Designing a minibinder against a dipteran thymidylate kinase

This site on thymidylate kinase from Diptera poses a problem of mixed chemistry. Its largely helical surface sets leucines, an isoleucine and a tryptophan beside acidic, basic and polar side chains, so a binder must cover greasy patches without stranding charges away from water.

Target sequence: MSQIKRGAFIVLEGCDRCGKSTQSRKLVEYLESCSIPVKYMAFPERTSDIGQVINAYIKNKQELNDETIHLLFTANRWEHKNHILNLLNSGTTLVVDRYAYSGLAYSVAKGMSKQWCMSPESGLPRPDVVFYLKTNVATLQNRGQFGEERYETEDFQTKVARCFEDIYEMEKSYWQLIDASQSQDTIHDSLRQKVLEVLKEVENTEVNVLDWLKD

Starting design, a 69-residue helical minibinder: QDDDDSDDDANEEIFMKLAKIALRFLRKVEESDDEEDKEDNKRLLKILLMAAAAAKGGNPEDFIELLSQ

The two are predicted to dock like this:
Amino acid sequence: MSQIKRGAFIVLEGCDRCGKSTQSRKLVEYLESCSIPVKYMAFPERTSDIGQVINAYIKNKQELNDETIHLLFTANRWEHKNHILNLLNSGTTLVVDRYAYSGLAYSVAKGMSKQWCMSPESGLPRPDVVFYLKTNVATLQNRGQFGEERYETEDFQTKVARCFEDIYEMEKSYWQLIDASQSQDTIHDSLRQKVLEVLKEVENTEVNVLDWLKD
Amino acid sequence: QDDDDSDDDANEEIFMKLAKIALRFLRKVEESDDEEDKEDNKRLLKILLMAAAAAKGGNPEDFIELLSQ
Repeated sequence: MSQIKRGAFIVLEGCDRCGKSTQSRKLVEYLESCSIPVKYMAFPERTSDIGQVINAYIKNKQELNDETIHLLFTANRWEHKNHILNLLNSGTTLVVDRYAYSGLAYSVAKGMSKQWCMSPESGLPRPDVVFYLKTNVATLQNRGQFGEERYETEDFQTKVARCFEDIYEMEKSYWQLIDASQSQDTIHDSLRQKVLEVLKEVENTEVNVLDWLKD
Repeated sequence: QDDDDSDDDANEEIFMKLAKIALRFLRKVEESDDEEDKEDNKRLLKILLMAAAAAKGGNPEDFIELLSQ
């Protein structure tokens, strides 16, 4: 009967320094200017107990084996599942910088089994759209110095980019490829147009479930 | 698997830290009134226990079998 129209679950994915934070900010500001309820989130979420362990690992202050850290990234998303669903079902749109696809891409780039990495993510809420901001590693080098945190080497980021391409082919029914070499305004225009479309498409639907493994 | 004595001490510390976090979520499972929250907390607990097992060099799939009972 009378039902609050749900918000859209929007995710941005891509390698480091491909403009995700800039585009996330532009998108949030645009939606706010339209009086659309919106909140920004990023994964990993580093303030929780799990998130603090992840942060120490990323900053090279804690060593963890690949299986442990992968599962901690996954747990960090699961601990926020209810918060995500509550926001969406109350009419708030989410713009989320990285999600389960980053977890998969980075772990597979290390050489981990794809199916092993995907299995514990199944059951999380599925985004309504994933914007895949694609650029090449040479462009990343030209934009500035890679940082000193874990994962921030040219060779590893090339492997990650390949993994994102594989995920795009697997999930393309709701992934949208974005050429990140375009101007910031051109990218933003295409994102906001798609988001307005998605908002209308999903407002009377239930949040989808990420279905990566049944058994 | 890749263990020496100093790695065992570090693995034990991280295992204990993850176990303490997991015990908090076990309490949430036991105290939850909402069936959907309870199932989500069970899933989170399972993932944390797998992470803890992996930190000690255990096979996470063996831990899953135990939780499925």

Every structure and outcome here is computed, and none is measured. Each trial makes replacements in the binder and is compared with the baseline, the best design so far.

Trial 1. Binder Ile47, in helix 2, lies against target Leu71, Ala75, Trp78 and Pro120. How does I47D affect predicted affinity?

Result: Predicted affinity falls sharply, and the baseline stays. The variant cannot be placed reliably on the target. Burying a carboxylate in this nonpolar patch probably costs too much.

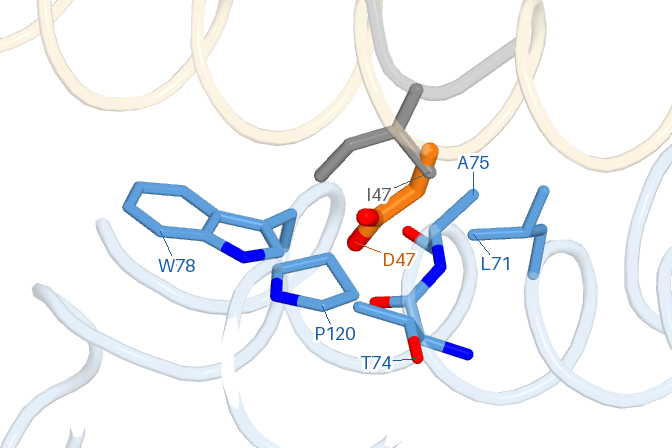
I47D, overlaid on the earlier pose near target Leu71, Ala75, Trp78 and Pro120, with the old side chain gray, the new one orange and target residues blue. In every panel, a dashed line is a polar contact in that particular model; a bond that most other predictions lack is treated as absent in the text.

Trial 2. In helix 1, binder Leu18 touches target Leu72 and binder Ile21 touches target Asp49. In helix 3, binder Glu61 grazes target Trp116. Are L18F, I21L and E61D together expected to improve, impair or maintain binding?

Result: They are expected to impair it greatly, and none is kept. The contacts persist, and the phenylalanine also reaches target Thr68. Its ring may crowd the interface, but it is not tested alone.

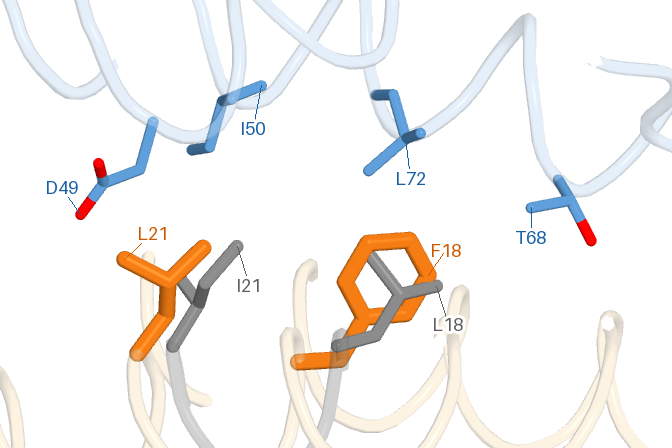
L18F and I21L with target Asp49, Ile50, Thr68 and Leu72.

Trial 3. Binder Ile14, in helix 1, rests on target loop residues Gln62 and Leu64. Does I14M improve predicted recognition?

Result: No; predicted recognition is about the same, and isoleucine stays. Methionine keeps both neighbors and adds target Val53, suggesting that this edge accepts either hydrophobic shape.

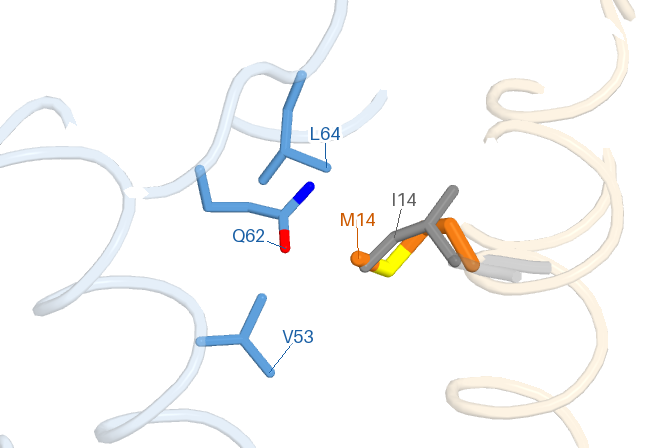
I14M with target Val53, Gln62 and Leu64.

Trial 4. Binder Glu61 only brushes target Trp116. Does E61D alone enhance modelled binding?

Result: No, modelled binding is essentially unaltered, and glutamate stays. The shorter acid is just as peripheral. This points to the helix 1 replacements, singly or jointly, as the trouble in trial 2.

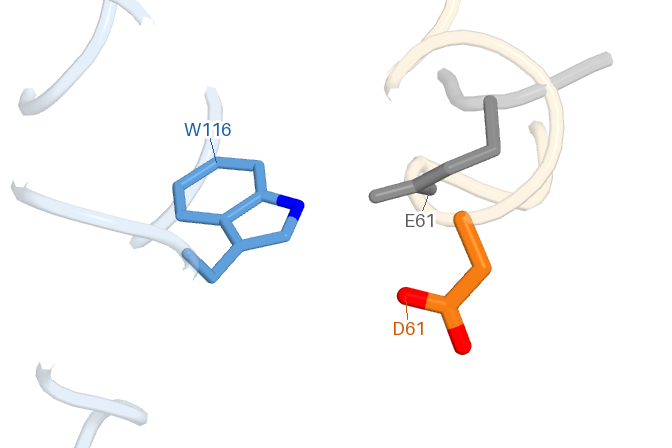
E61D with target Trp116.

Trial 5. Binder Phe25, in helix 1, skims target Ile50 and Glu79. In helix 2, binder Ile47 covers the patch around target Trp78, and binder Leu48 meets target Ile50 and Ala75. What do F25L, I47P and L48A do to computed affinity?

Result: Computed affinity drops steeply, and all are discarded. No dependable bound arrangement emerges. Proline may disrupt the helix while the smaller side chains leave gaps, though these effects cannot be separated.

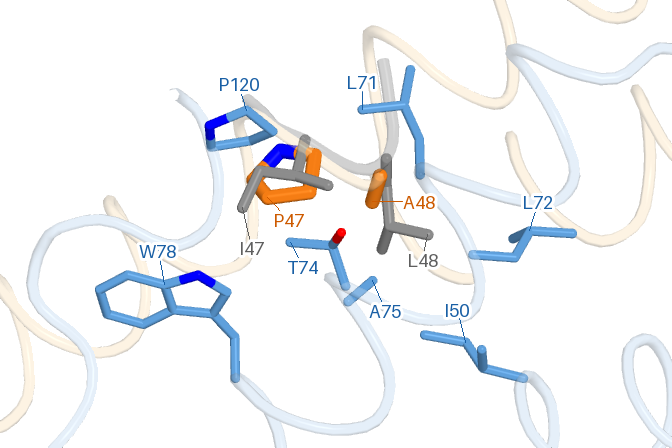
I47P and L48A with target Ile50, Leu71, Ala75 and Trp78.

Trial 6. Binder Leu44, in helix 2, contacts target Ala75, Trp78 and Glu79. Is L44T predicted to improve, impair or maintain binding?

Result: It is predicted to improve binding, and it enters the baseline. Threonine lies against target Glu79 and hydrogen-bonds to its backbone. Binder Phe25 settles against Glu79 too, while binder Ile47 leaves target Pro120. A compact polar residue may suit this border between greasy and charged surface.

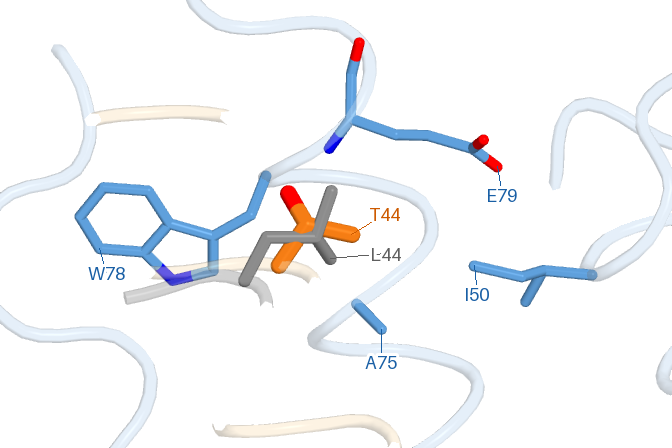
L44T with target Ala75, Trp78 and Glu79.

Trial 7. Binder Pro60, in helix 3, leans on target Trp116. Does P60V confer better computed recognition?

Result: No; computed recognition hardly changes, and proline remains. Valine touches Trp116 and also target Glu67, but the added contact seems worth little.

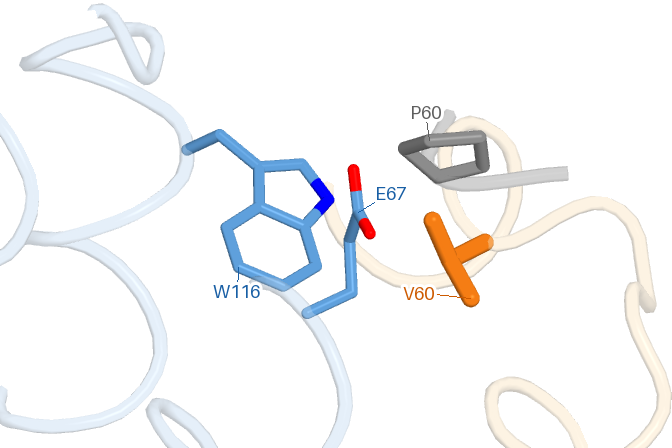
P60V with target Glu67 and Trp116.

Trial 8. Binder Arg24, in helix 1, forms a salt bridge with target Asp49, and binder Arg43, in helix 2, lies along target Trp78. Binder Ser68, in helix 3, has no lasting partner. Does the R24K, R43I, S68H variant enhance predicted binding?

Result: No, predicted binding is about level, so the baseline holds. Lysine preserves the bridge, isoleucine still meets Trp78, and histidine grazes target Ser119 and Leu213. Binder Met50 loses target Leu71. The main interactions may simply be conserved, or gains and losses may cancel.

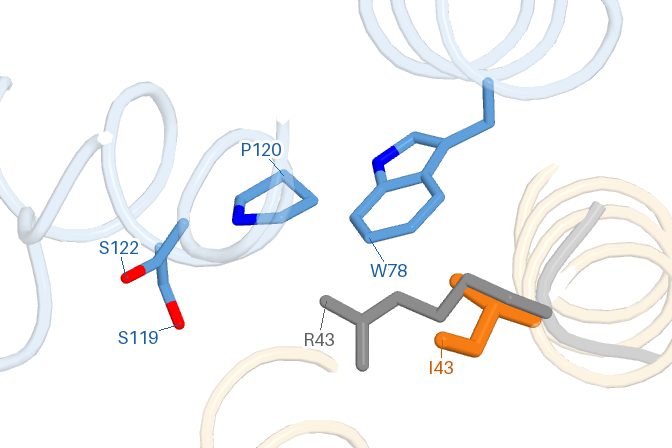
R43I with target Trp78, Ser119, Pro120 and Ser122.

Trial 9. Binder Thr44 hydrogen-bonds to the backbone of target Glu79. In helix 3, binder Pro60 touches target Trp116 and binder Leu67 touches target Pro120. How do T44L, P60V and L67V affect predicted affinity?

Result: Predicted affinity decreases, and none is kept. Leucine regains its original contacts without the hydrogen bond, and neither valine holds on to the target. Undoing trial 6 is a plausible cause, though L67V may contribute.

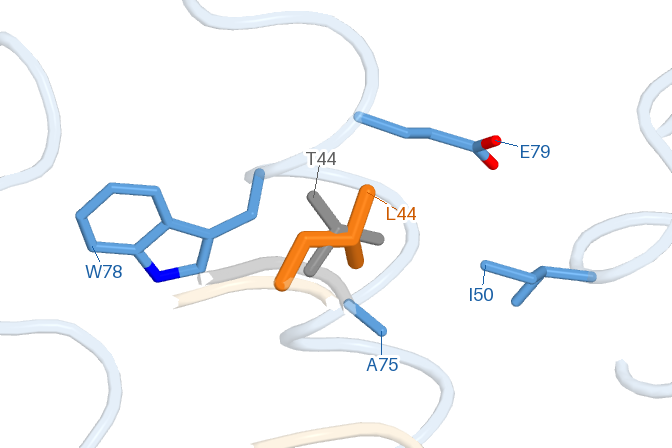
T44L with target Ala75, Trp78 and Glu79.

Trial 10. Binder Arg24 pairs with target Asp49, binder Asp37 in helix 2 hydrogen-bonds to target Asn82, and binder Ser68 has no regular contact. Are R24K, D37L and S68H expected to improve, impair or maintain binding?

Result: They are expected to improve it, and all three join the baseline. Lysine keeps the salt bridge, leucine rests against Asn82, and histidine finds no stable partner. The comparison with trial 8 hints at D37L, perhaps through shedding an acid near an acidic surface. That trial also carried R43I, however, so the credit is uncertain.

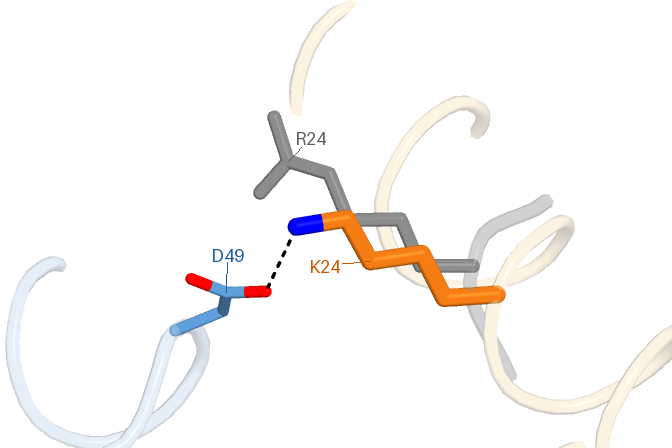
R24K with target Asp49.

Trial 11. Binder Leu67 now makes no persistent contact with the target. Does L67Q improve modelled recognition?

Result: No; modelled recognition is unaffected, and leucine stays. Glutamine just reaches target Ser119 and Pro120, probably too lightly to matter.

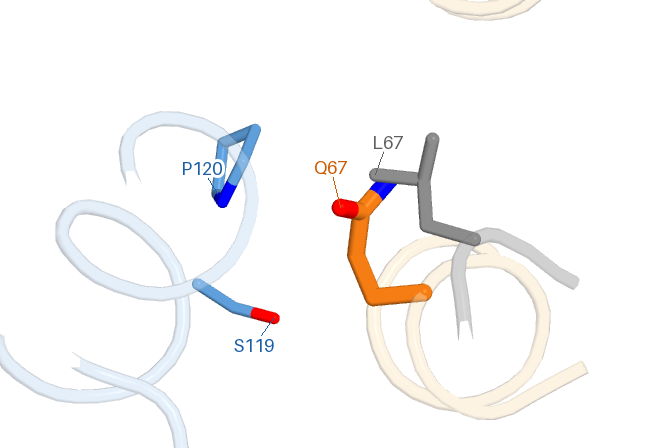
L67Q with target Ser119 and Pro120.

Trial 12. Binder Ile21 touches target Asp49. In helix 2, binder Asp40 forms a salt bridge with target Lys81, while binder Ala54 touches target Glu67 and makes a backbone hydrogen bond to target Asn65. Is the I21L, D40V, A54S variant expected to enhance binding?

Result: No, expected binding is much the same, and the baseline stands. Leucine adds target Ile50, valine touches Lys81 without a bridge, and serine keeps the backbone bond but loses Glu67. The bridge seems dispensable in this combination, and the tolerance of I21L casts more suspicion on L18F in trial 2.

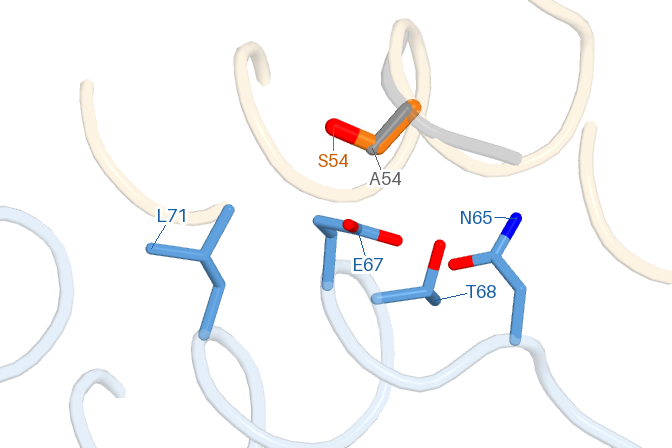
A54S with target Asn65, Glu67, Thr68 and Leu71.

Trial 13. Binder Leu37 sits against target Asn82 and binder Thr44 against target Glu79, while binder Glu61 has no settled partner. What do L37M, T44H and E61K do to predicted affinity?

Result: Predicted affinity decreases greatly, and all are dropped. Methionine only skims Asn82, lysine stays unengaged, and histidine spreads over target Ala75, Trp78 and Glu79. Hydrogen bonds involving backbone appear at target Ser119 and Trp116, but binder Phe25 loses target Ile50 and Glu79, and binder Ala51 loses target Leu71. The histidine ring may wedge the surfaces apart, though it is not tested alone.

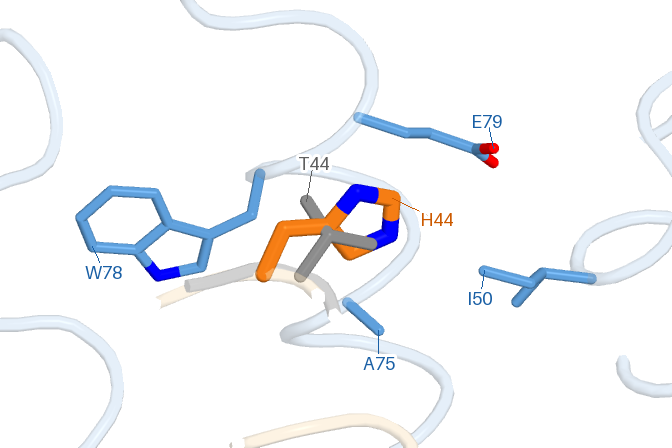
T44H with target Ile50, Ala75, Trp78 and Glu79.

Trial 14. Binder Phe25 contacts target Ile50 and Glu79, binder Thr44 also contacts Glu79, and binder Pro60 now has no consistent contact. Are F25H, T44Y and P60L predicted to improve, impair or maintain binding?

Result: They are predicted to impair it severely, leaving the baseline in place. Tyrosine spans target Ile50, Ala75, Trp78 and Glu79, and leucine reaches target Glu67 and Trp116, but histidine disengages. A bulky residue at 44 again accompanies lost contact at 25, although here 25 is itself replaced.

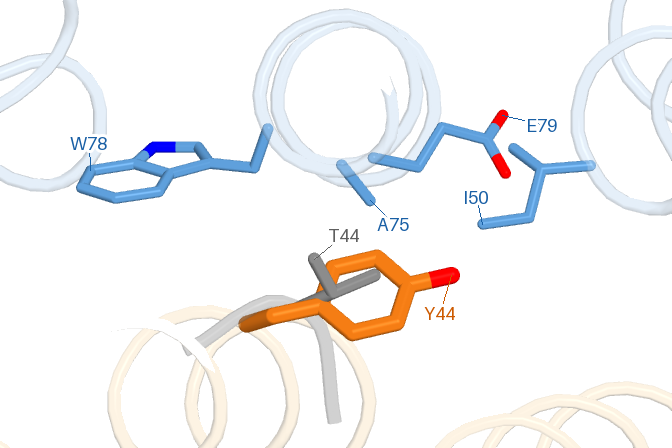
T44Y with target Ile50, Ala75, Trp78 and Glu79.

Trial 15. Binder Ile21 lies against target Asp49. Does I21Y confer better predicted recognition?

Result: No, predicted recognition worsens greatly, and isoleucine stays. Tyrosine still touches Asp49, but binder Phe25 loses target Ile50 and binder Ala51 loses target Leu71. The ring probably needs more room than isoleucine or leucine and shifts the binder.

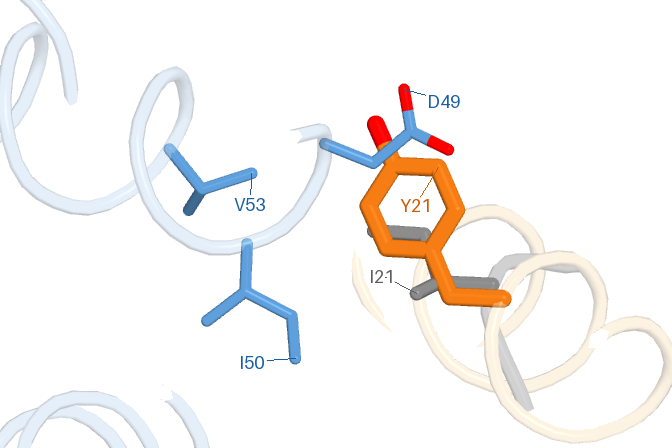
I21Y with target Asp49, Ile50 and Val53.

Trial 16. Binder Lys24 pairs with target Asp49, and binder Thr44 touches target Glu79. Binder Ala51, in helix 2, nestles against target Leu71 and Leu72, with a backbone hydrogen bond to target Thr68. Does the K24Y, T44H, A51L variant enhance computed binding?

Result: No, computed binding is far weaker, and none is kept. No trustworthy complex is found. Removing the positive charge and enlarging two closely fitted residues could each contribute.

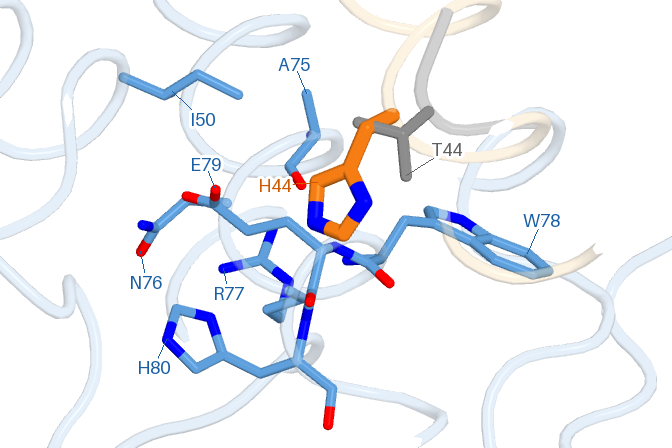
T44H, overlaid on the earlier pose near target Ala75, Trp78 and Glu79.

The best design is the baseline from trial 10, carrying R24K, D37L, L44T and S68H. It is predicted to bind better than the start, and its interface is modelled with confidence.

Final design: QDDDDSDDDANEEIFMKLAKIALKFLRKVEESDDEELKEDNKRTLKILLMAAAAAKGGNPEDFIELLHQ

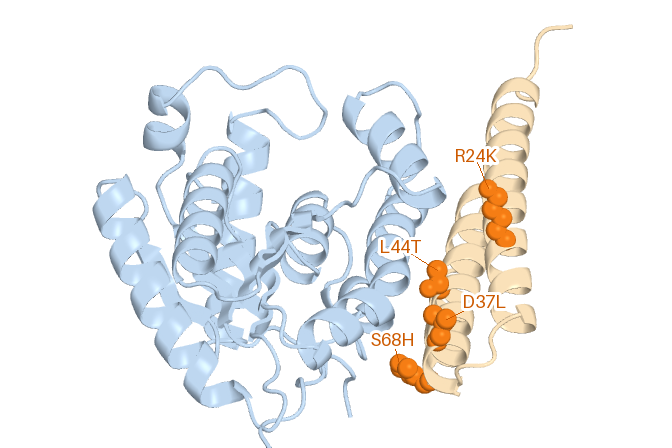
The whole final complex, with the target pale blue, the binder pale orange and the side chains that differ from the start as orange spheres.

What does this target want from a binder? The predictions favor a hydrophobic center on binder helix 2, with Ile47 against target Leu71, Thr74, Ala75 and Trp78, and Leu48 against target Ile50 and Ala75. Small binder residues at 51, 54 and 55 accompany backbone hydrogen bonds to target Thr68 and Asn65. At binder position 44, compact threonine beside target Glu79 has the clearest support, although its hydrogen bond does not persist in the final model. Binder Leu37 beside target Asn82 is favored only as part of a group.

On binder helix 1, the predictions favor aliphatic residues at 14, 18 and 21, Phe25 over target Ile50 and Glu79, and a positive charge at 24 facing target Asp49. Helix 3 appears to matter less. They argue against an acid at 47 and tyrosine at 21 and, from combined replacements only, against proline at 47, rings at 18 or 44, and bulk at 51. Extra contacts alone are no sign of better predicted binding.